Reading an antibody interface on human PPT2

The surface this antibody covers on human lysosomal thioesterase PPT2 is a patchwork of helices and loops, where aromatic side chains lie near charged ones. The binder is an Fv, a pair of heavy-chain and light-chain variable domains. Every structure and change in binding described here comes from computation, not experiment. Residues are numbered sequentially along each chain, not by an antibody scheme.

Target: SYKPVIVVHGLFDSSYSFRHLLEYINETHPGTVVTVLDLFDGRESLRPLWEQVQGFREAVVPIMAKAPQGVHLICYSQGGLVCRALLSVMDDHNVDSFISLSSPQMGQYGDTDYLKWLFPTSMRSNLYRICYSPWGQEFSICNYWHDPHHDDLYLNASSFLALINGERDHPNATVWRKNFLRVGHLVLIGGPDDGVITPWQSSFFGFYDANETVLEMEEQLVYLRDSFGLKTLLARGAIVRCPMAGISHTAWHSNRTLYETCIEPWLS

Starting design: VH: QVQLVQSGAEVKKPGSSVKVSCKASGGTFSDYAISWVRQAPGQGLEYLGYIIPIFDTAKYNEKFKGRVTITADKSTSTAYMELSSLRSEDTAVYYCARGPGYSDFWEGYFDYWGQGTMVTVSS VL: DVVMTQSPLSLPVTLGQPASISCRSSQSLVYRDGNTYLYWFQQRPGQSPRRLIYKVSNRDSGVPDRFSGSGSGTDFTLKISRVEAEDVGVYYCMQGTHWPYTFGQGTKLEIK

Computed backbone of the complex, before any changes:
């Protein structure tokens, strides 16, 4: 029998978005119990990410308890950040594969389609003004907003991303690293044609320097310092990188080739 | 000159609802958070919640959860606060106030206030 | 919820004399970015509140220089160096660091 799969959705999203992914899993891994968590749907996905982590933690505990041999996580977009924090705060998680499906793991610095719809002019250079305040940090998109031109504000004001990355001192940093390292595999999925995650390399723990040149995972301070275990995981052979071109942000969970190539091999 | 103009006074019966409007002018409505605060007669100020129009989502004080709804209409530059299941203790002046926006330097909360809307709940 | 405690609650002052209002929070108001989101408001009789001071000590445009704010952590003070007749009203401190944001009880300033 196959390990249960838990699916965590992204910003402005709901469980319905994963109907094709569920079909693919059923075809290749019949009998697999798949739970798409129906929490923080739609506008509720703008709640602070720590609130979402707490709610998802409460939902996954009974699922993990019923599966002592382990579970898999498939976490889409913003959901990948929720899942990574979950793996850090749970000292008793039994996650084998953590599948991060086009998630802004090192942050976001781009105008998304829904921000462009709301505001016809670009606002990425100005969003730091609200995001790096207590007011803005009450909303999830600001919890992982990462303005490379105001890195000092990011490091000091971020209530979420700078903490889970170990970029700001936190008393739980050592415990969070230990907990995260209990994962069997970290599967990183994303690609250059995503159109929303900016830079798209954020899905692979890459990000902009101050000149907006992308530094890859191995060039990031958080990797070099092994702040939350990336260097250890890579050395262990536990990091799988699965880039794929030609897939837009809303299509990652409905592309069969992507599923067969990047997801299916990790659903033991 | 940013200006916040609220709807007029209302007299309501217990158990009904009231919806107060707050129209912004002299700035870009979607650039700012809009807060709602109330003041019962002879009492201090009490915070209800706020909305950031660019996220089209409000945050509520748990004291009022389930009874208060805060919305924004970007096309008319107007924020709304609706309070349901009214009680006599909801009698108060309701204020809207502006917070910082992404197009201005961060200067803190509540730099501009509406004139207030008296809501009286009596049987 | 962070409790904001003002002292005194009633403050009779002679014209031209200084006034001082204390505000204490039940928790530190220092946010992780190093800023302290503590505000002072004035409410003249029959009017809406008006912001005087933002982030502890920064005076708003158009606020007379006789108003000053100070303090750190949990203890804050609003001072008026020379009280004028137009200063009559109620003064509130407010914290914007911890949701839900909260106000002090108010200090009513009156001329003797």

Is combining heavy-chain D56G, T57I, Y102F and F105Y with light-chain W99R harmful or helpful?

Result: Helpful, by a large predicted margin, and this variant becomes the running best. The pose shifts. In CDR-H3, Phe102 keeps its predecessor's contact with target Phe119 and now also meets Leu127, Ile130, Trp135 and Phe139, a greasy patch that plausibly suits a ring without a hydroxyl. Light-chain Arg99 forms a salt bridge with target Glu138, which the tryptophan only grazed.

Meanwhile, heavy-chain Gly56 gives up a salt bridge to target Arg43, position 57 keeps target Leu46 but leaves Phe139, and position 105 leaves target Arg129. No single substitution can take the credit.

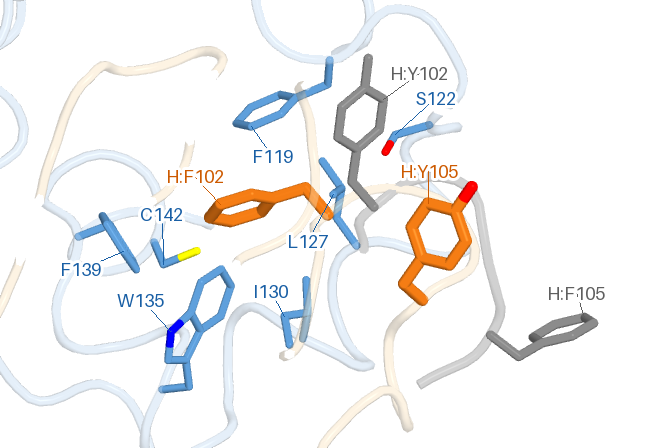
Heavy-chain Y102F and F105Y with target Phe119, Trp135 and Phe139, the old binder laid onto the new pose, with old side chains gray, new ones orange and target residues blue. Dashes in these pictures mark polar contacts in a single prediction; a bond that most other predictions lack is treated as absent in the text.

What is your best estimate: do heavy-chain I54M and G101S strengthen, weaken or preserve binding?

Result: They preserve it, by this prediction, and are not kept. In CDR-H2, position 54 trades a backbone hydrogen bond to target Arg43 for packing against Pro120. Heavy-chain Ser101, like the glycine, only brushes target Ile130 and Trp135.

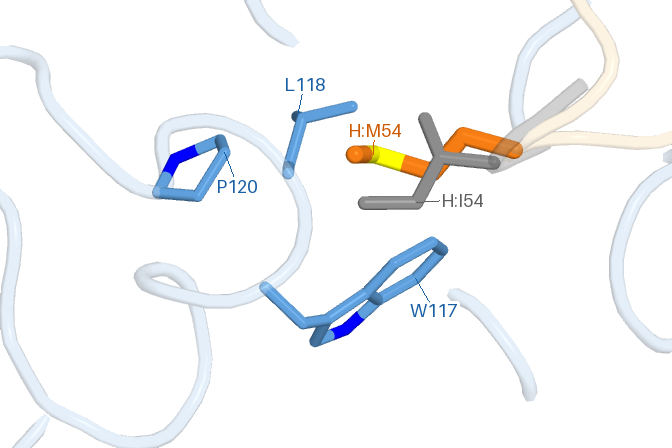
Heavy-chain I54M with target Trp117, Leu118 and Pro120.

Do you think light-chain D33N and G34A leave the target bound more firmly than the running best does?

Result: No, just as firmly in the model, so neither is retained. In CDR-L1, Asp33 rested against target Tyr132, whereas Asn33 hydrogen-bonds to that residue's backbone, apparently an even exchange. Position 34 makes no lasting contact either way.

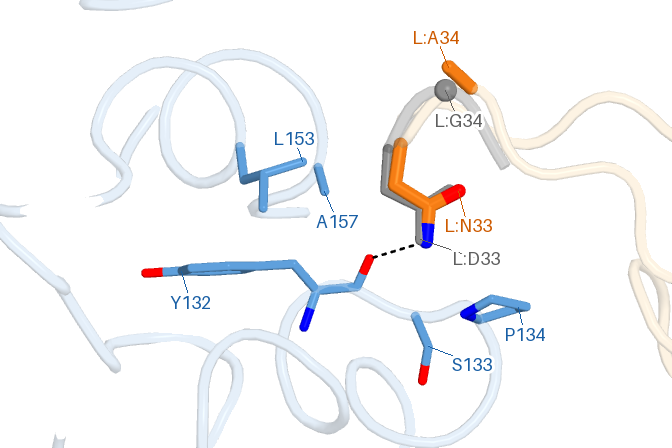
Light-chain D33N and G34A with target Tyr132, Ser133 and Pro134.

Is the variant with heavy-chain I54M and I57F predicted to bind more strongly?

Result: No, it appears comparable, and the running best stands. Heavy-chain Met54 loses the backbone bond to target Arg43 and lies against Trp117 and Leu118. Heavy-chain Phe57 meets target Arg47 and Phe139 in place of Leu46. The new side chains seem to relocate packing without improving it.

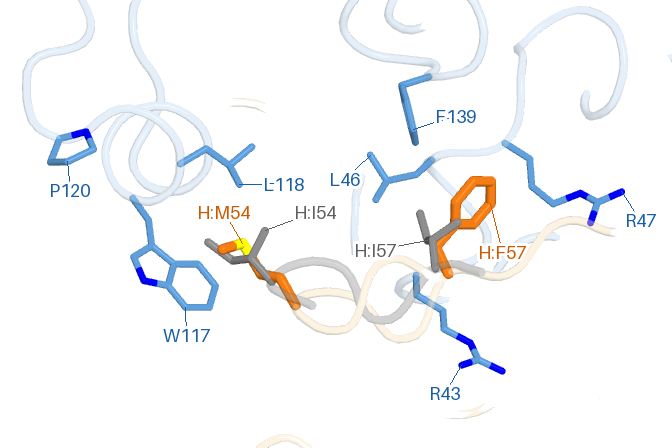
Heavy-chain I57F and I54M with target Leu46, Arg47, Trp117, Leu118 and Phe139.

Are heavy-chain D31Y, Y50W and D104E harmful or helpful?

Result: Neither, the prediction suggests, and they are set aside. In CDR-H1, Tyr31 reaches target Pro120, where aspartate only skimmed Thr121. Heavy-chain Trp50 covers target Phe139 as well as Trp135 but loses the tyrosine's hydrogen bond to Glu138, so gains and losses may cancel. Position 104 still has no stable contact.

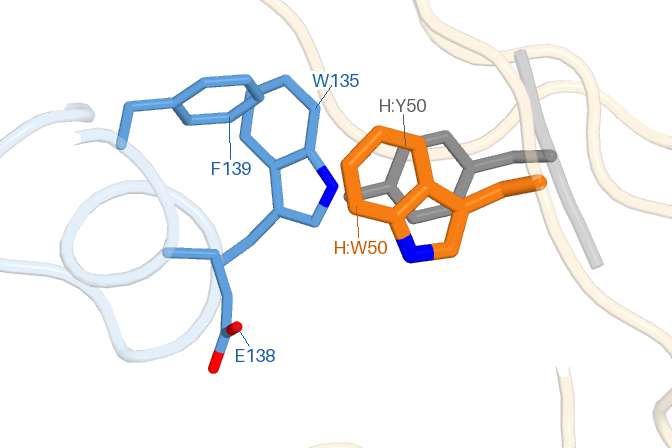
Heavy-chain Y50W with target Trp135, Glu138 and Phe139.

Would you expect heavy-chain S103L with light-chain R99H to strengthen, weaken or preserve binding?

Result: Predicted binding is preserved, and the running best stays. Heavy-chain Leu103 replaces a hydrogen bond to target Thr121 with packing against Phe119. Light-chain His99 loses the salt bridge to target Glu138, but heavy-chain Lys59 forms one, which may compensate by keeping that acid paired.

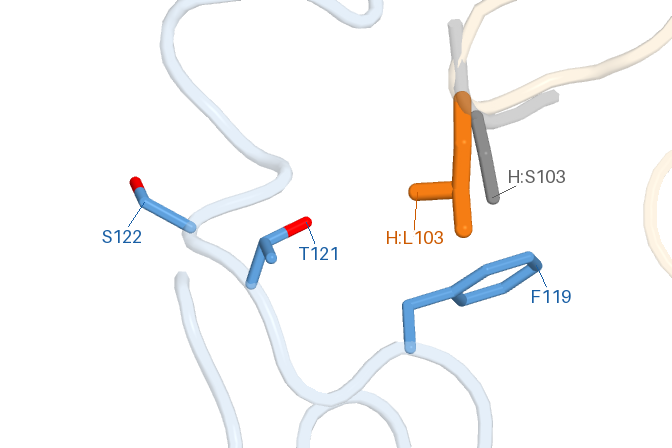
Heavy-chain S103L with target Phe119, Thr121 and Ser122.

Do heavy-chain D31Y, I54M and Y105N, with light-chain G96A, leave the target held more firmly?

Result: Yes, more firmly by prediction, and all four pass into the running best. Heavy-chain Tyr31 again settles on target Pro120, while heavy-chain Met54 exchanges the backbone bond to target Arg43 for contact with Trp117. Heavy-chain Lys59 gains a salt bridge to target Glu138.

Heavy-chain position 105 remains disengaged, and light-chain position 96 still only grazes target Pro134. Extra nonpolar packing may help, but D31Y and I54M have each appeared without a gain, so the credit belongs to the combination.

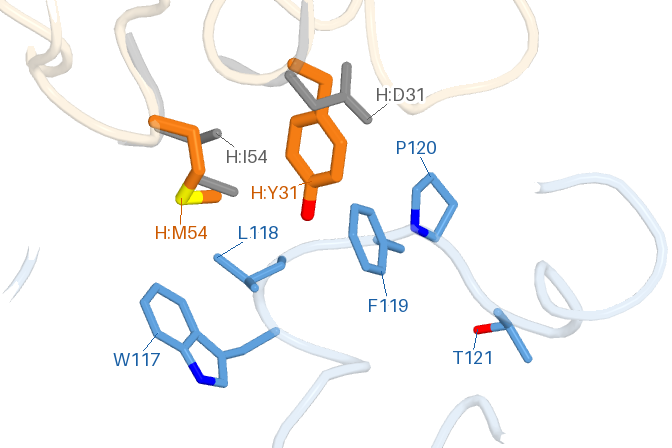
Heavy-chain I54M and D31Y with target Trp117, Pro120 and Thr121.

Is the variant with heavy-chain Y50W, S103T and N105Y predicted to bind more strongly?

Result: No, it appears comparable and is not adopted. Heavy-chain Trp50 presses against target Trp135 and Phe139, which the tyrosine now touches only lightly. Heavy-chain Thr103 just reaches the surface, and position 105 stays clear. Closer packing does not guarantee a better prediction.

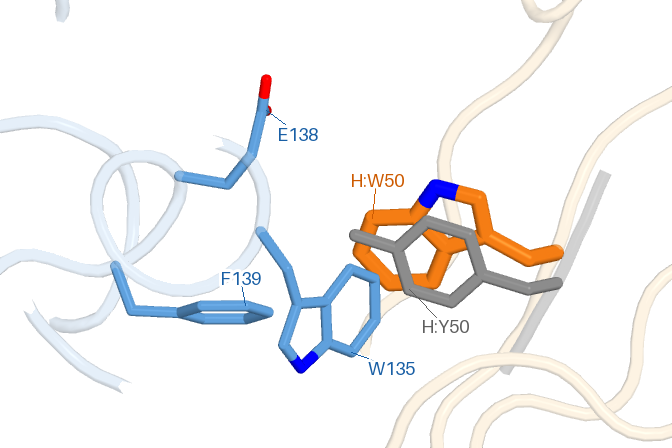
Heavy-chain Y50W with target Trp135, Glu138 and Phe139.

Is heavy-chain S103T, on its own, harmful or helpful?

Result: Neither, as computed, so serine stays. The serine had no lasting contact, and threonine merely skims target Pro120. Its extra methyl group probably has little to bury itself against.

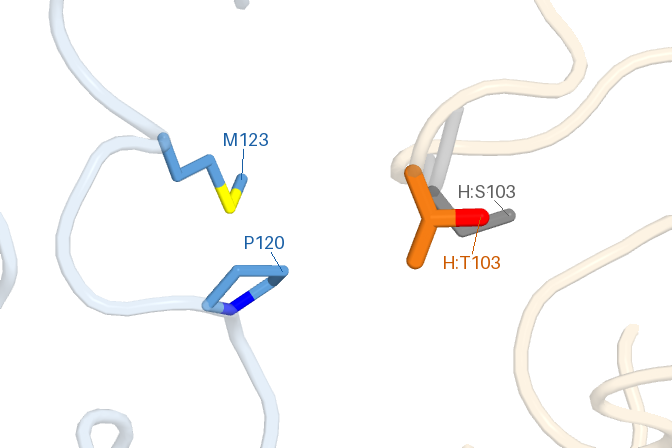
Heavy-chain S103T with target Pro120 and Met123.

By your estimate, do heavy-chain Y50W, K59R and S103T, with light-chain G34A, strengthen, weaken or preserve binding?

Result: They preserve it in the model, leaving the running best unchanged. Heavy-chain Trp50 again covers target Trp135 and Phe139. Heavy-chain Arg59 keeps the lysine's salt bridge to target Glu138 but approaches target Arg47, and that like charge may offset any benefit. Heavy-chain Thr103 brushes target Met123, and light-chain Ala34 remains off the interface.

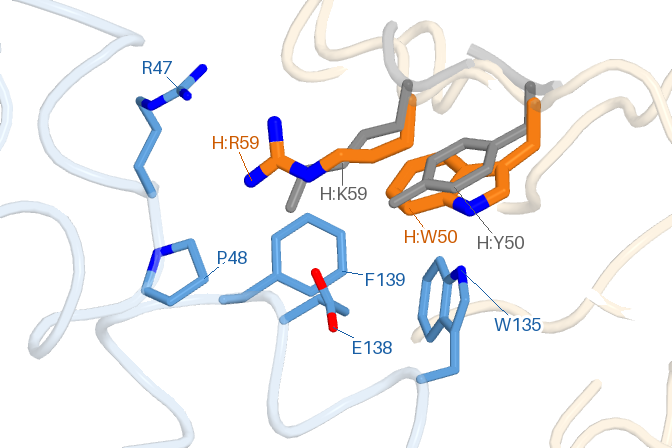
Heavy-chain K59R and Y50W with target Arg47, Trp135, Glu138 and Phe139.

Would you say heavy-chain K59R and S103T leave the target bound more firmly?

Result: No, just as firmly by prediction, and the pair is dropped. Heavy-chain Arg59 again sits near target Arg47, and now hydrogen-bonds to the backbone of Glu138 instead of pairing with its charge. Heavy-chain Thr103 gains packing against target Met123, with no net benefit.

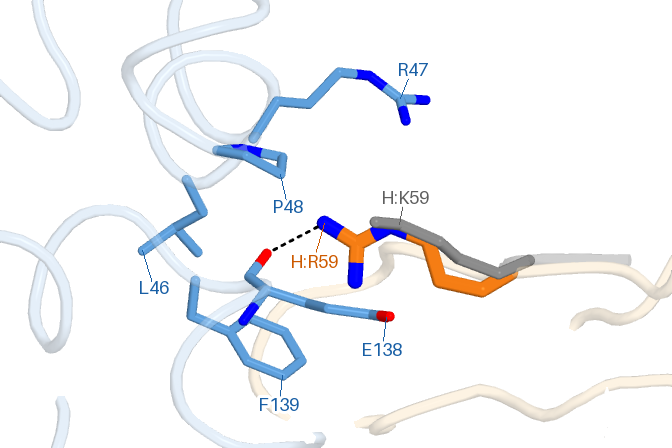
Heavy-chain K59R with target Arg47 and Glu138.

Is the variant with heavy-chain Y50W, K59R and N105D and light-chain N35Y predicted to bind more strongly?

Result: Yes, it appears to bind slightly more strongly, and becomes the running best. Heavy-chain Trp50 makes its familiar aromatic contacts. Heavy-chain Arg59, though close to target Arg47, now forms salt bridges with both Glu51 and Glu138. Light-chain Arg99 also reaches target Glu51, and the backbone of heavy-chain Ala58 hydrogen-bonds to target Arg47.

This wider polar network may explain the small gain. However, Y50W and K59R appeared together earlier without one, and neither heavy-chain Asp105 nor light-chain Tyr35 makes a stable contact, so their role is unexplained.

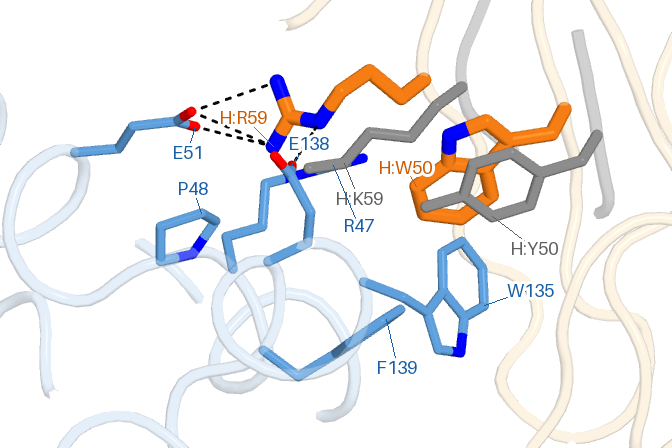
Heavy-chain K59R and Y50W with target Arg47, Glu51, Trp135, Glu138 and Phe139.

Are heavy-chain Y31E and P100W, with light-chain R32L, harmful or helpful?

Result: Harmful, by a large predicted margin, and the variant is discarded. Heavy-chain Glu31 loses most of the tyrosine's contact with target Pro120. Heavy-chain Trp100 touches target Phe139 in addition to Trp135, but heavy-chain Ala33 loses target Trp135 and heavy-chain Trp50 loses target Phe139. Replacing a compact, rigid proline may crowd these neighbors or reshape the loop.

Light-chain Leu32 keeps target Asn156 and Ala157 but leaves Arg168, removing both packing and a possible repulsion. Any of the three substitutions could contribute to the drop.

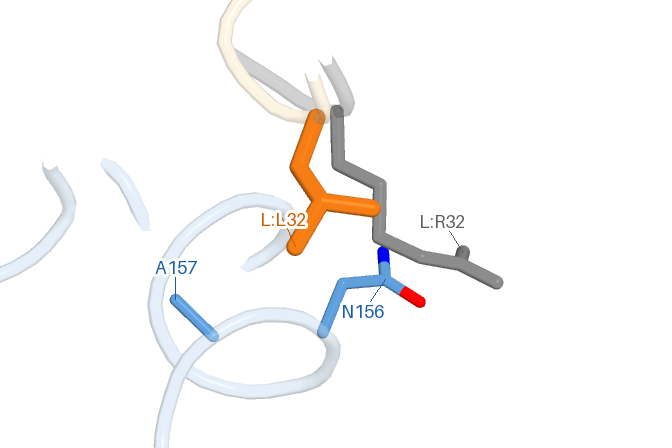
Light-chain R32L with target Asn156 and Ala157, the old binder laid onto the new pose.

What is your estimate for heavy-chain S103T with light-chain G34A and R59L: is binding strengthened, weakened or preserved?

Result: Preserved, by this prediction, and none is carried forward. Heavy-chain Thr103 grazes target Thr121, Ser122 and Ile130 just as serine does, and neither light-chain position engages the target before or after.

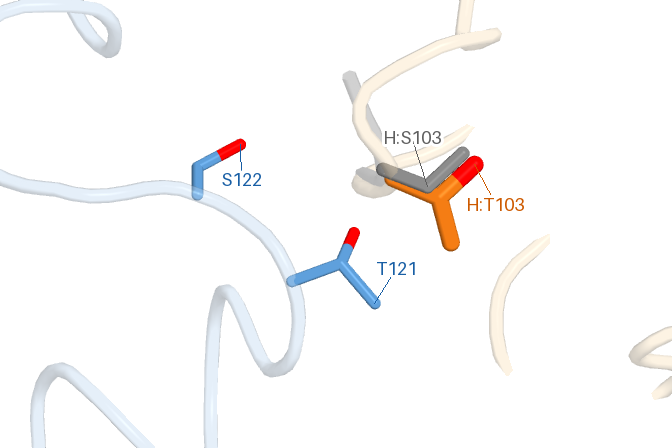
Heavy-chain S103T with target Thr121 and Ser122.

The best design overall is the variant that added heavy-chain Y50W, K59R and N105D and light-chain N35Y. It is predicted to bind far better than the starting design, and its interface is modelled with confidence.

Final design: VH: QVQLVQSGAEVKKPGSSVKVSCKASGGTFSYYAISWVRQAPGQGLEYLGWIIPMFGIARYNEKFKGRVTITADKSTSTAYMELSSLRSEDTAVYYCARGPGFSDDWEGYFDYWGQGTMVTVSS VL: DVVMTQSPLSLPVTLGQPASISCRSSQSLVYRDGYTYLYWFQQRPGQSPRRLIYKVSNRDSGVPDRFSGSGSGTDFTLKISRVEAEDVGVYYCMQATHRPYTFGQGTKLEIK

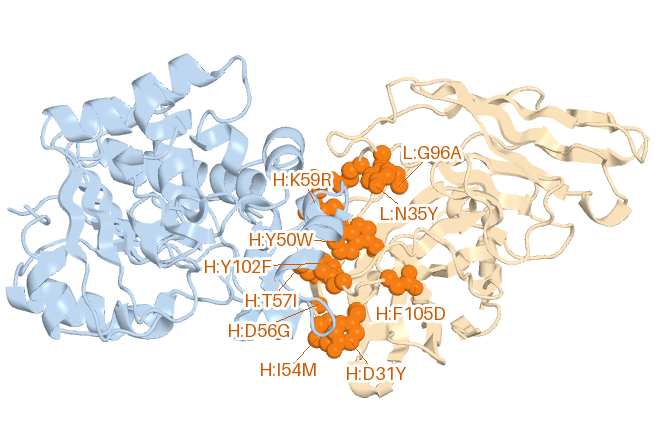
The whole final complex, with the target pale blue, the binder pale orange and side chains that differ from the start as orange spheres.

What does PPT2 want from a binder? The predictions favor nonpolar cover over target Trp135 and Phe139, supplied by heavy-chain Trp50, Ile52 and Phe102, with Trp106 and the compact Ala33 and Pro100 also against the target tryptophan. Nearby, they favor hydrophobic heavy-chain Met54, Phe55 and Ile57 along target Leu46, Trp117 and Leu118, and heavy-chain Tyr31 on target Pro120. Positive side chains at heavy-chain 59 and light-chain 99 suit target Glu51 and Glu138, while light-chain Tyr31 and Tyr37 cover target Pro134.

The substitutions tried at heavy-chain 103 and light-chain 33 and 34 offer no predicted gain. What the predictions warn against is the combination of a bulky residue at heavy-chain 100, an acid replacing the ring at heavy-chain 31, and leucine replacing light-chain Arg32.